Researcher: The target is a glycosyltransferase from Roseobacteraceae.

Target sequence: MTVGTIEPRKNHALLLDLWPEIPEADLLICGSRGWENHAVFARLDARPDRVHELPGLSDAQIAGLLRGSAGMLFPSLAEGYGLPPVEAALLGVPVLCNDLPIYREVLGNIPVYADASDRYLWRNKIIEMAAHHRADRDGQGRAAPTFDPPTWETHFNKALTLT

Starting minibinder: QLLILRFELRSGGEKYLRLIIIFNEDDNTVFVVYEIDKGGERHYSYSTFDVENPDDRKKIAKKEKKKFLKKFKKLLQ

Here is the predicted structure of the unmutated complex.
């Protein structure tokens, strides 16, 4: 899950580049569209599989989704004071963020740090985060949801299309 | 954990309706999202409510899908 205005320095482009390679997790993009990010907006308008744009959420709605999520992703290229990673850390939610001196100063050892230029490291850390979240449940894998009644032996991270 | 269901319908490429249902298993809530796109103008509607019995998730999904289909039929009018 990522939180914040969809603007170039927040680096949503990295997450959108990676998500086709991450079939077993959903990405929630919780933020309103900002300025001068038309390439990212065009990609979001294509409504890619397992990527969900959720603008205009309240703080309580964001907190509720965060608590159920595998973790917060904060690949921001520049940030003065990162409130979303702080909020996730206070909820006890795993955090993966860009390796910036300010985040190390504010968050210390709480987040996992990965240089945002290292795509393989980011992908591998996201996959690890999703796997740890599943293991904490009961070790069961997730199955695709259907229109038939779901079974609760497994959990589903897939969308269905009605056409 | 979050269990996510997504349903979408399109009419002529101009009108688009998406239903997203997110079951939060950690607090037994459901988060329902309706996205309506009319020629590039997007509108979002959110609702949240408690799920007292996890066995009711199937019934909730069926109910929300029925509402979704009604909304789409109205959008075509």
């Amino acid at each position: 899950m990522t939180v914040g205005t969809i603007e170039p320095r927040k680096n949503h482009a990295l997450l959108l580049d990676l998500w086709p390679e991450i079939p077993e997790a959903d990405l929630l993009i919780c933020g309103s569209r900002g300025w001068e990010n038309h390439a990212v907006f065009a990609r979001l308008d294509a409504r890619p599989d397992r990527v969900h744009e959720l603008p205009g959420l309240s703080d309580a709605q964001i907190a509720g989704l965060l608590r159920g999520s595998a973790g917060m992703l904060f690949p921001s290229l520049a940030e003065g004071y990162g409130l979303p990673p702080v909020e996730a850390a206070l909820l006890g939610v795993p955090v993966l963020c860009n390796d910036l001196p300010i985040y190390r100063e504010v968050l210390g050892n709480i987040p996992v740090y990965a240089d945002a230029s290292d795509r393989y490291l980011w992908r591998n850390k996201i996959i690890e985060m999703a796997a740890h979240h599943r293991a904490d449940r009961d070790g069961q894998g997730r199955a695709a949801p259907t229109f038939d009644p779901p079974t609760w032996e497994t959990h589903f991270n897939k969308a269905l299309t009605l056409t | 954990q979050l269990l996510i269901l997504r349903f979408e319908l399109r009419s002529g490429g101009e009108k688009y309706l998406r239903l997203i249902i997110i079951f939060n298993e950690d607090d037994n809530t459901v988060f329902v999202v309706y996205e309506i796109d009319k020629g590039g103008e997007r509108h979002y509607s959110y609702s949240t409510f408690d799920v007292e019995n996890p066995d009711d998730r199937k019934k909730i999904a069926k109910k929300e899908k029925k509402k979704f289909l009604k909304k789409f039929k109205k959008l075509l009018q």

Modeller: Every structure and binding effect here is a computed prediction, presumably reasonable but never measured.

Researcher: The first step is Arg18Leu/Glu25Asp/Tyr46Leu. Binder Arg18 lies against target Arg47, Glu25 grazes target Arg137, and Tyr46 contacts target Pro55 and Leu57, hydrogen-bonding to the proline's backbone. Gain, loss, or wash?

Modeller: A large predicted loss, with no reliable binding arrangement. Losing the tyrosine's ring and hydrogen bond may contribute, but the changes cannot be separated.

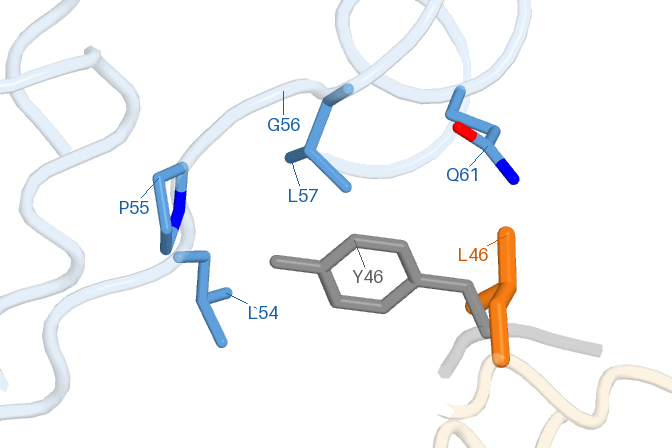
Tyr46Leu overlaid on the earlier pose near target Pro55 and Leu57, with the old side chain gray, the new orange and target residues blue. Each close-up shows one of several predicted models, with close polar atoms joined by dashes; only those that persist from model to model count as bonds in the text.

Researcher: Arg6, in the binder's first strand, makes a salt bridge with target Asp49, bonds to target Val51's backbone and rests on target His52. Can I order Arg6Glu without losing binding?

Modeller: No, predicted binding drops. Glu6 only brushes His52, the binder shifts, and its Asp37 loses a salt bridge to target Arg47. An acid probably suits the neighbourhood of Asp49 poorly.

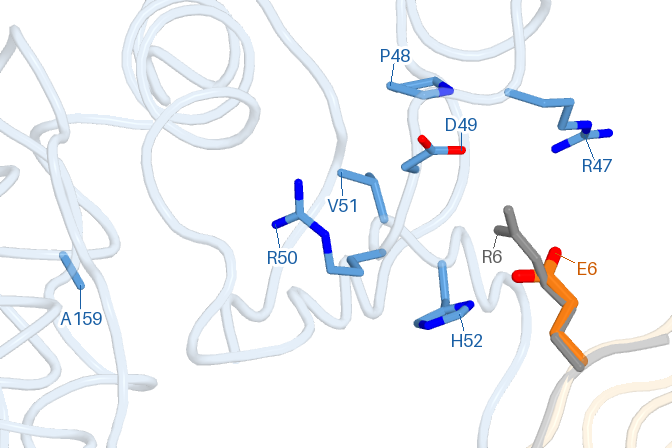
Arg6Glu near target Asp49, Val51 and His52.

Researcher: Binder Tyr16 touches target Arg47, Glu35 pairs with that arginine's charge, and Tyr44 rests on target Pro55. Does Tyr16Phe/Glu35Ala/Tyr44Met weaken or strengthen the grip?

Modeller: It greatly weakens the modelled grip, leaving no dependable pose. The deleted salt bridge is a plausible cause, though no change is isolated.

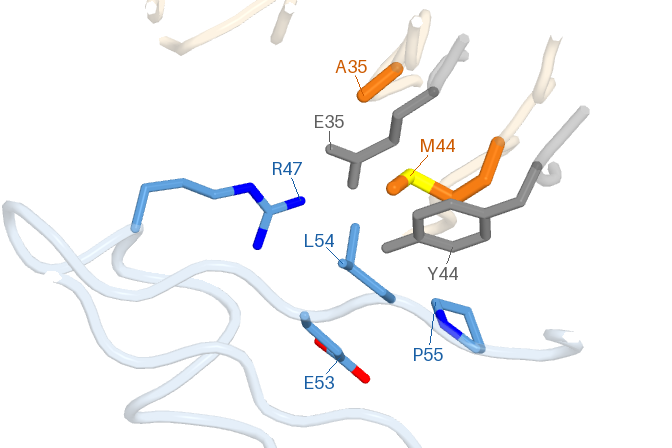
Tyr44Met and Glu35Ala with target Arg47 and Pro55.

Researcher: Binder Leu2 nestles against target Leu65, Gly68 and Ser69, Phe7 meets target Phe147, and helical Pro54 has no steady contact. Is Leu2Lys/Phe7Leu/Pro54Glu better, worse, or the same as the working design?

Modeller: Worse, by prediction. In a shifted pose, Lys2 sits near the like charge of target Arg137, while Leu7 and Glu54 only skim the target. Losing Leu2's hydrophobic packing may be part of the cost.

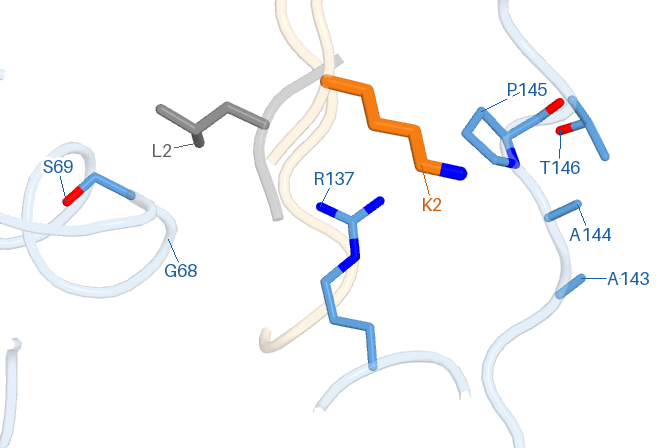
Leu2Lys near target Gly68, Ser69 and Arg137.

Researcher: The binder's terminal Gln1 touches target His133 and Arg137, bonding to the histidine's backbone. Evaluate Gln1Thr: better binder, worse binder, or equivalent?

Modeller: Equivalent in the model, so Gln1 stays. Thr1 hydrogen-bonds to both residues, suggesting that either polar side chain serves. As the pose shifts, binder Arg6 trades its bridge to target Asp49 for a bond to target Arg47's backbone.

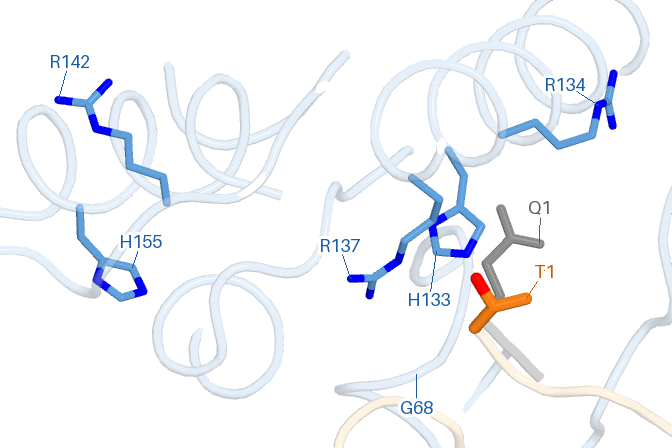
Gln1Thr beside target His133 and Arg137.

Researcher: Glu8, in the binder's first strand, has no lasting target contact. Is it true, as a colleague thinks, that Glu8Phe binds more poorly?

Modeller: Yes, it is predicted to. Phe8 finds no partner either, the pose moves, and binder Arg6 loses its bond to target Val51. Contacts at position 8 do not explain this.

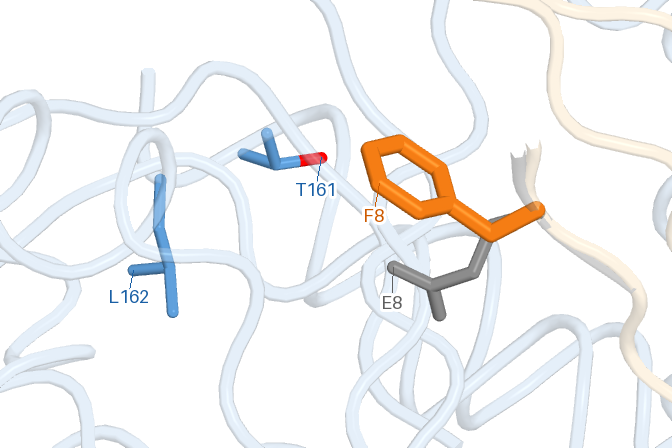
Glu8Phe with target Thr161 and Leu162.

Researcher: Phe68, in the binder's helix, also lacks a steady target contact. Quick check on Phe68Val: gain, loss, or wash?

Modeller: A predicted wash, and it is not kept. Although the pose shifts, valine stays out of the interface too, which probably explains the indifference.

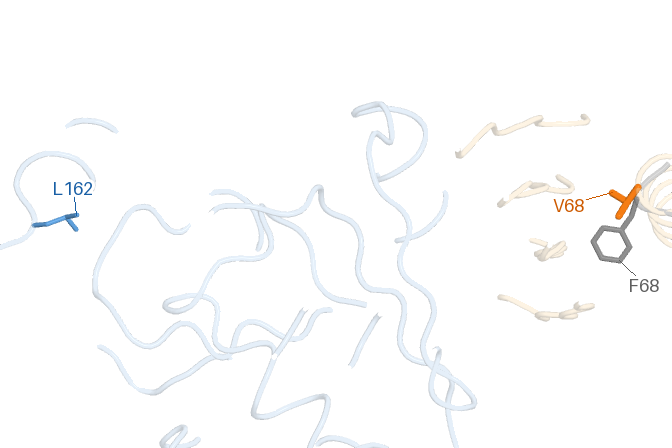
Phe68Val with target Leu162.

Researcher: Binder loop residue Glu25 only grazes target Arg137. Can I order Glu25Lys without worrying about binding?

Modeller: Yes, binding is expected to hold steady. Lys25 brings a like charge near Arg137, and the binder shifts, its Arg6 bonding to target Arg47's backbone. Charge seems to matter little at this edge. Glu25 stays.

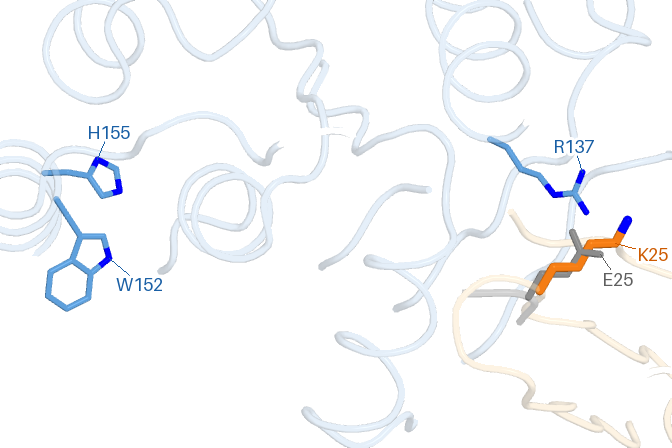
Glu25Lys near target Arg137.

Researcher: Binder Leu3 skims target Asn157, Phe7 meets target Phe147, and third-strand Phe31 covers target Leu57, Gln61 and Leu65. Does Leu3Tyr/Phe7Tyr/Phe31Tyr weaken or strengthen the grip?

Modeller: It weakens the predicted grip. Tyr3 and Tyr7 make no steady contact, and Tyr31 loses Leu57, although the shifted binder's Thr48 gains a bond to Gln61. A hydroxyl may be unwelcome among those leucines, but the other changes could be responsible.

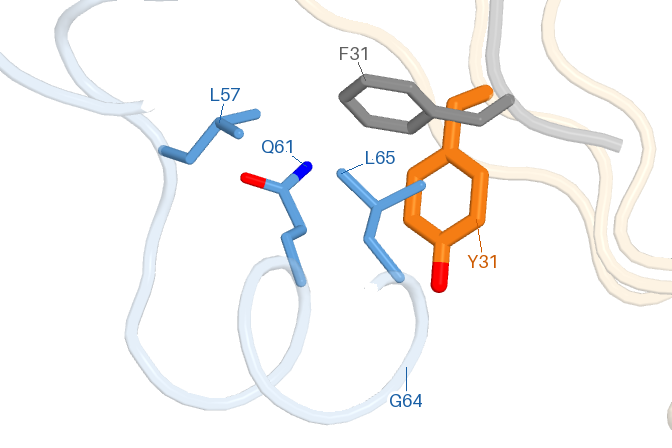
Phe31Tyr with target Leu57, Gln61 and Leu65.

Researcher: Next is Phe7Arg/Glu25Asp/Tyr46Leu. Binder Phe7 contacts target Phe147, Glu25 brushes target Arg137, and Tyr46 holds target Pro55 and Leu57. Better, worse, or the same?

Modeller: Far worse in the prediction, with no trustworthy placement. This step shares Glu25Asp/Tyr46Leu with the first. Since position 25 tolerates even lysine, I suspect Tyr46Leu, without proof.

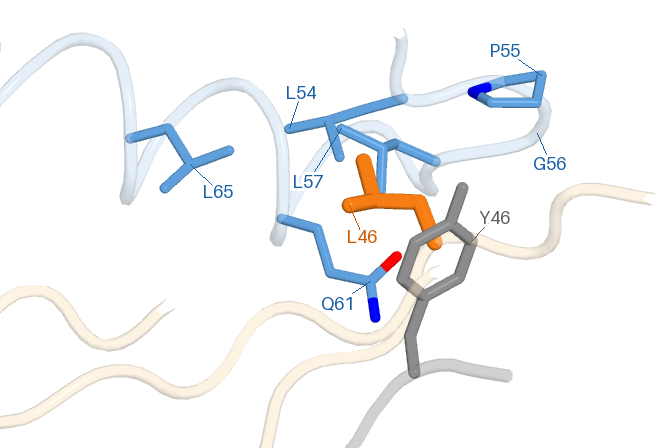
Tyr46Leu overlaid on the earlier pose near target Leu54, Pro55 and Leu57.

Researcher: Arg42, in the binder's fourth strand, bridges to target Asp45 but sits near the like charges of target Arg33 and Arg47. Evaluate Arg42Glu: better, worse, or equivalent?

Modeller: A far worse binder, as computed, with no convincing pose. The Asp45 pairing apparently matters more than the nearby arginines do. Glutamate may repel that aspartate and add too much negative charge near binder Glu35 and Asp37.

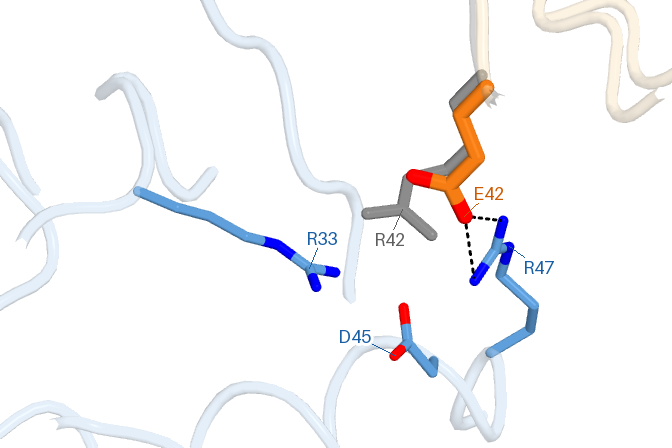
Arg42Glu with target Arg33, Asp45 and Arg47.

Researcher: On the same strand, Tyr46 lies over target Pro55 and Leu57 and bonds to Pro55's backbone. Does Tyr46Phe bind more poorly, as my colleague supposes?

Modeller: Yes, modelled binding falls. Phe46 packs against target Leu54, Pro55 and Leu57 but cannot make the hydrogen bond. The pose shifts, with binder Phe31 leaving Leu57 and binder Arg6 losing target Asp49. The hydroxyl probably helps hold the sheet in position.

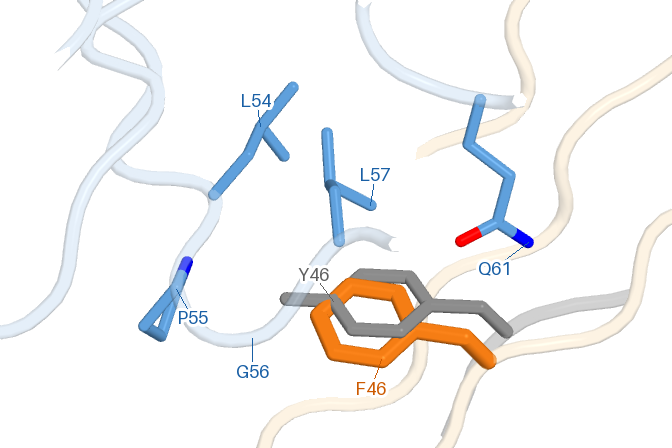
Tyr46Phe against target Leu54, Pro55 and Leu57.

Researcher: Asn24, in the binder's second strand, hydrogen-bonds to target Gly64's backbone. Asn24Tyr: gain, loss, or wash?

Modeller: A predicted loss. Tyr24 leans on target Gly64 and Leu65 without that bond, and the binder shifts, its Leu2 leaving target Ser69. A small polar group seems to fit this helix surface better than a ring.

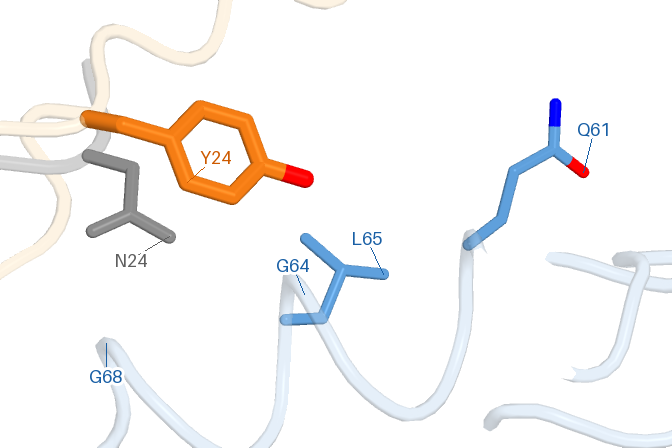
Asn24Tyr beside target Gly64 and Leu65.

Researcher: Leu5, in the binder's first strand, rests on target Pro145. Can I order Leu5Arg without losing binding?

Modeller: Yes, binding is predicted to improve, and this becomes the working design. Arg5 has no steady target contact, but the pose shifts and binder Tyr46 gains packing against target Leu54. The benefit may be indirect, through better seating of the sheet.

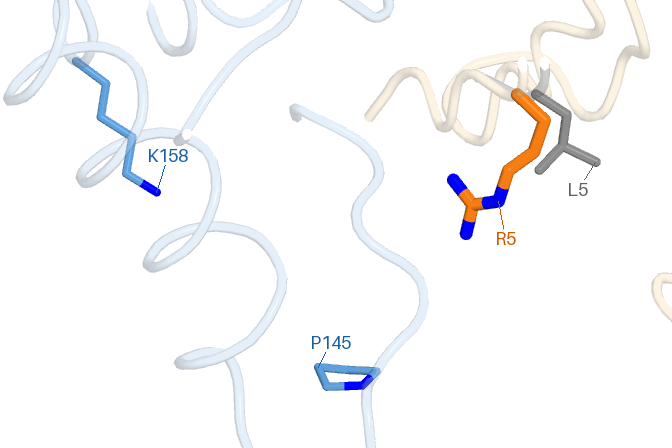
Leu5Arg with target Pro145 and Lys158.

Researcher: Binder loop residue Glu52 has no regular partner on the target. Does adding Glu52Arg weaken or strengthen the grip?

Modeller: It weakens the computed grip. Arg52 has no partner either, and binder Tyr46 loses its new contact with target Leu54. How the loop causes that is unclear.

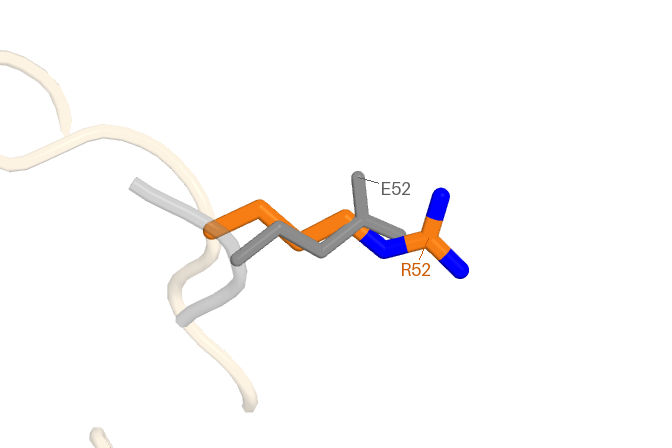
Glu52Arg, with no target residue close enough to draw.

Researcher: Binder Ile4 touches target Asp26, Leu28 and His52, Leu9 has no steady contact, and Val33 meets target Leu54. Is Ile4Val/Leu9Arg/Val33Ala better, worse, or the same as the working design?

Modeller: Better, by prediction, and all three are kept. Val4 retains Asp26 and His52, Arg9 has no steady partner, and Ala33 only grazes Leu54, which binder Phe31 now reaches. Binder Arg18 leaves target Arg47 and bonds to target Glu53's backbone, while binder Arg6 settles against Arg47 and loses its bridge to target Asp49. Smaller side chains may let their neighbours fit better, but no single change can be credited.

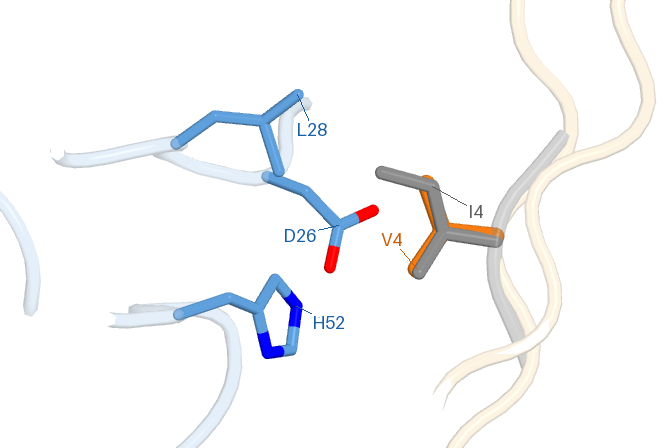
Ile4Val with target Asp26, Leu28 and His52.

Researcher: Tyr44, in the binder's fourth strand, lies on target Pro55. Evaluate Tyr44Leu: better, worse, or equivalent?

Modeller: A worse binder in the model. Leu44 still touches Pro55, but binder Arg42 loses its salt bridge to target Asp45. The ring may help position that arginine.

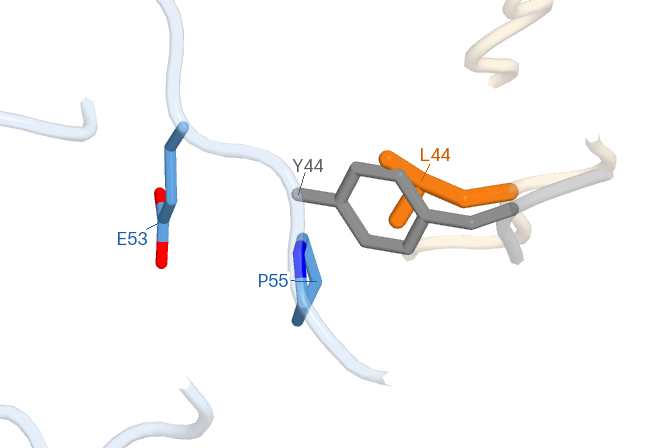
Tyr44Leu near target Glu53 and Pro55.

Researcher: The binder's own Asp26, in a loop, lightly touches target Arg67 and Gly68. Is it true, as my colleague thinks, that Asp26Glu binds more poorly?

Modeller: No, it is predicted to bind more strongly, and it joins the working design. Glu26 packs against both residues, probably thanks to its extra reach, though no salt bridge appears.

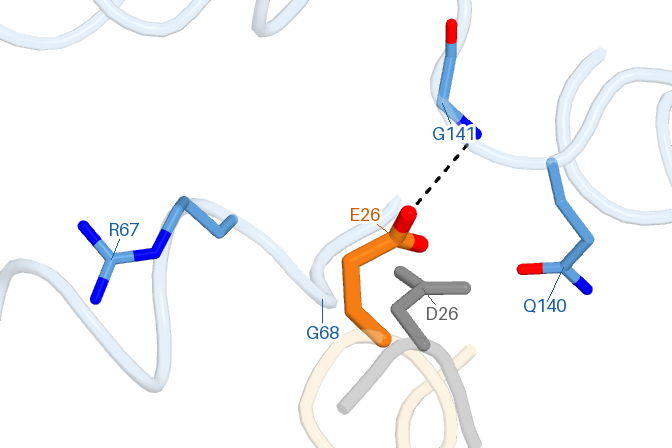
Asp26Glu beside target Arg67 and Gly68.

Researcher: Ile20, in the binder's second strand, sits against target His52. Quick check on Ile20Val: gain, loss, or wash?

Modeller: A computed wash, so Ile20 stays. Valine scarcely reaches His52, suggesting that this particular contact contributes little.

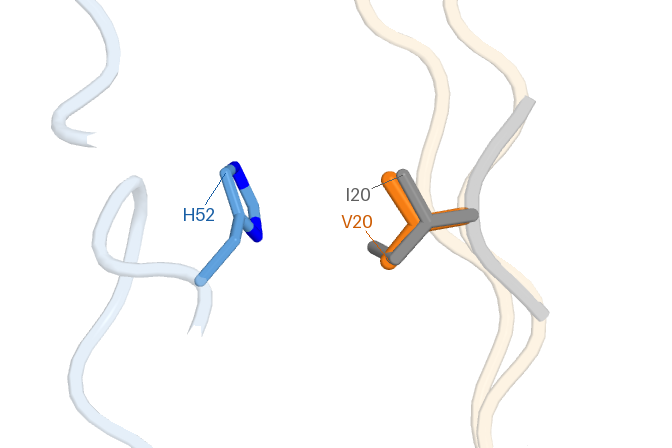
Ile20Val beside target His52.

Researcher: Which design is best overall?

Modeller: The one carrying Ile4Val/Leu5Arg/Leu9Arg/Asp26Glu/Val33Ala. It is predicted to bind far better than the start, with a confidently modelled interface.

Final sequence: QLLVRRFERRSGGEKYLRLIIIFNEEDNTVFVAYEIDKGGERHYSYSTFDVENPDDRKKIAKKEKKKFLKKFKKLLQ

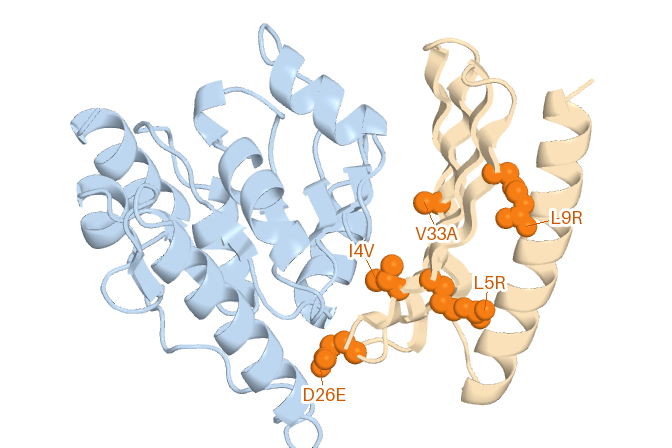
The final complex, with the target pale blue, the binder pale orange and side chains that differ from the start as orange spheres.

Researcher: What does this target want from a binder?

Modeller: The predictions favor a sheet that covers target Leu54, Pro55, Leu57 and Leu65 with hydrophobic side chains. On the binder, that means Leu2, Ile22 and Phe31, a ring at 44, and a tyrosine at 46 whose hydroxyl reaches the target backbone.

Around that patch, they favor specific polar partners: binder Arg42 for target Asp45, binder Glu35 and Asp37 for target Arg47, and binder Arg6, Arg18 and Asn24 for backbone hydrogen bonds. Single changes support the choices at 6, 24, 42, 44 and 46, while the rest are inferred from contacts or combined changes. The predictions also favor the longer acid at binder position 26, arginine over leucine at 5, and smaller residues at 4 and 33 together with Arg9.

They argue against acids at binder positions 6 or 42, leucine at 44, dropping the hydroxyl at 46 and a bulky ring at 24. Positions 1, 20, 25 and 68 tolerate the single changes tried. Even so, the predicted losses with Glu8Phe and Glu52Arg show that a residue without target contacts is not always free to change.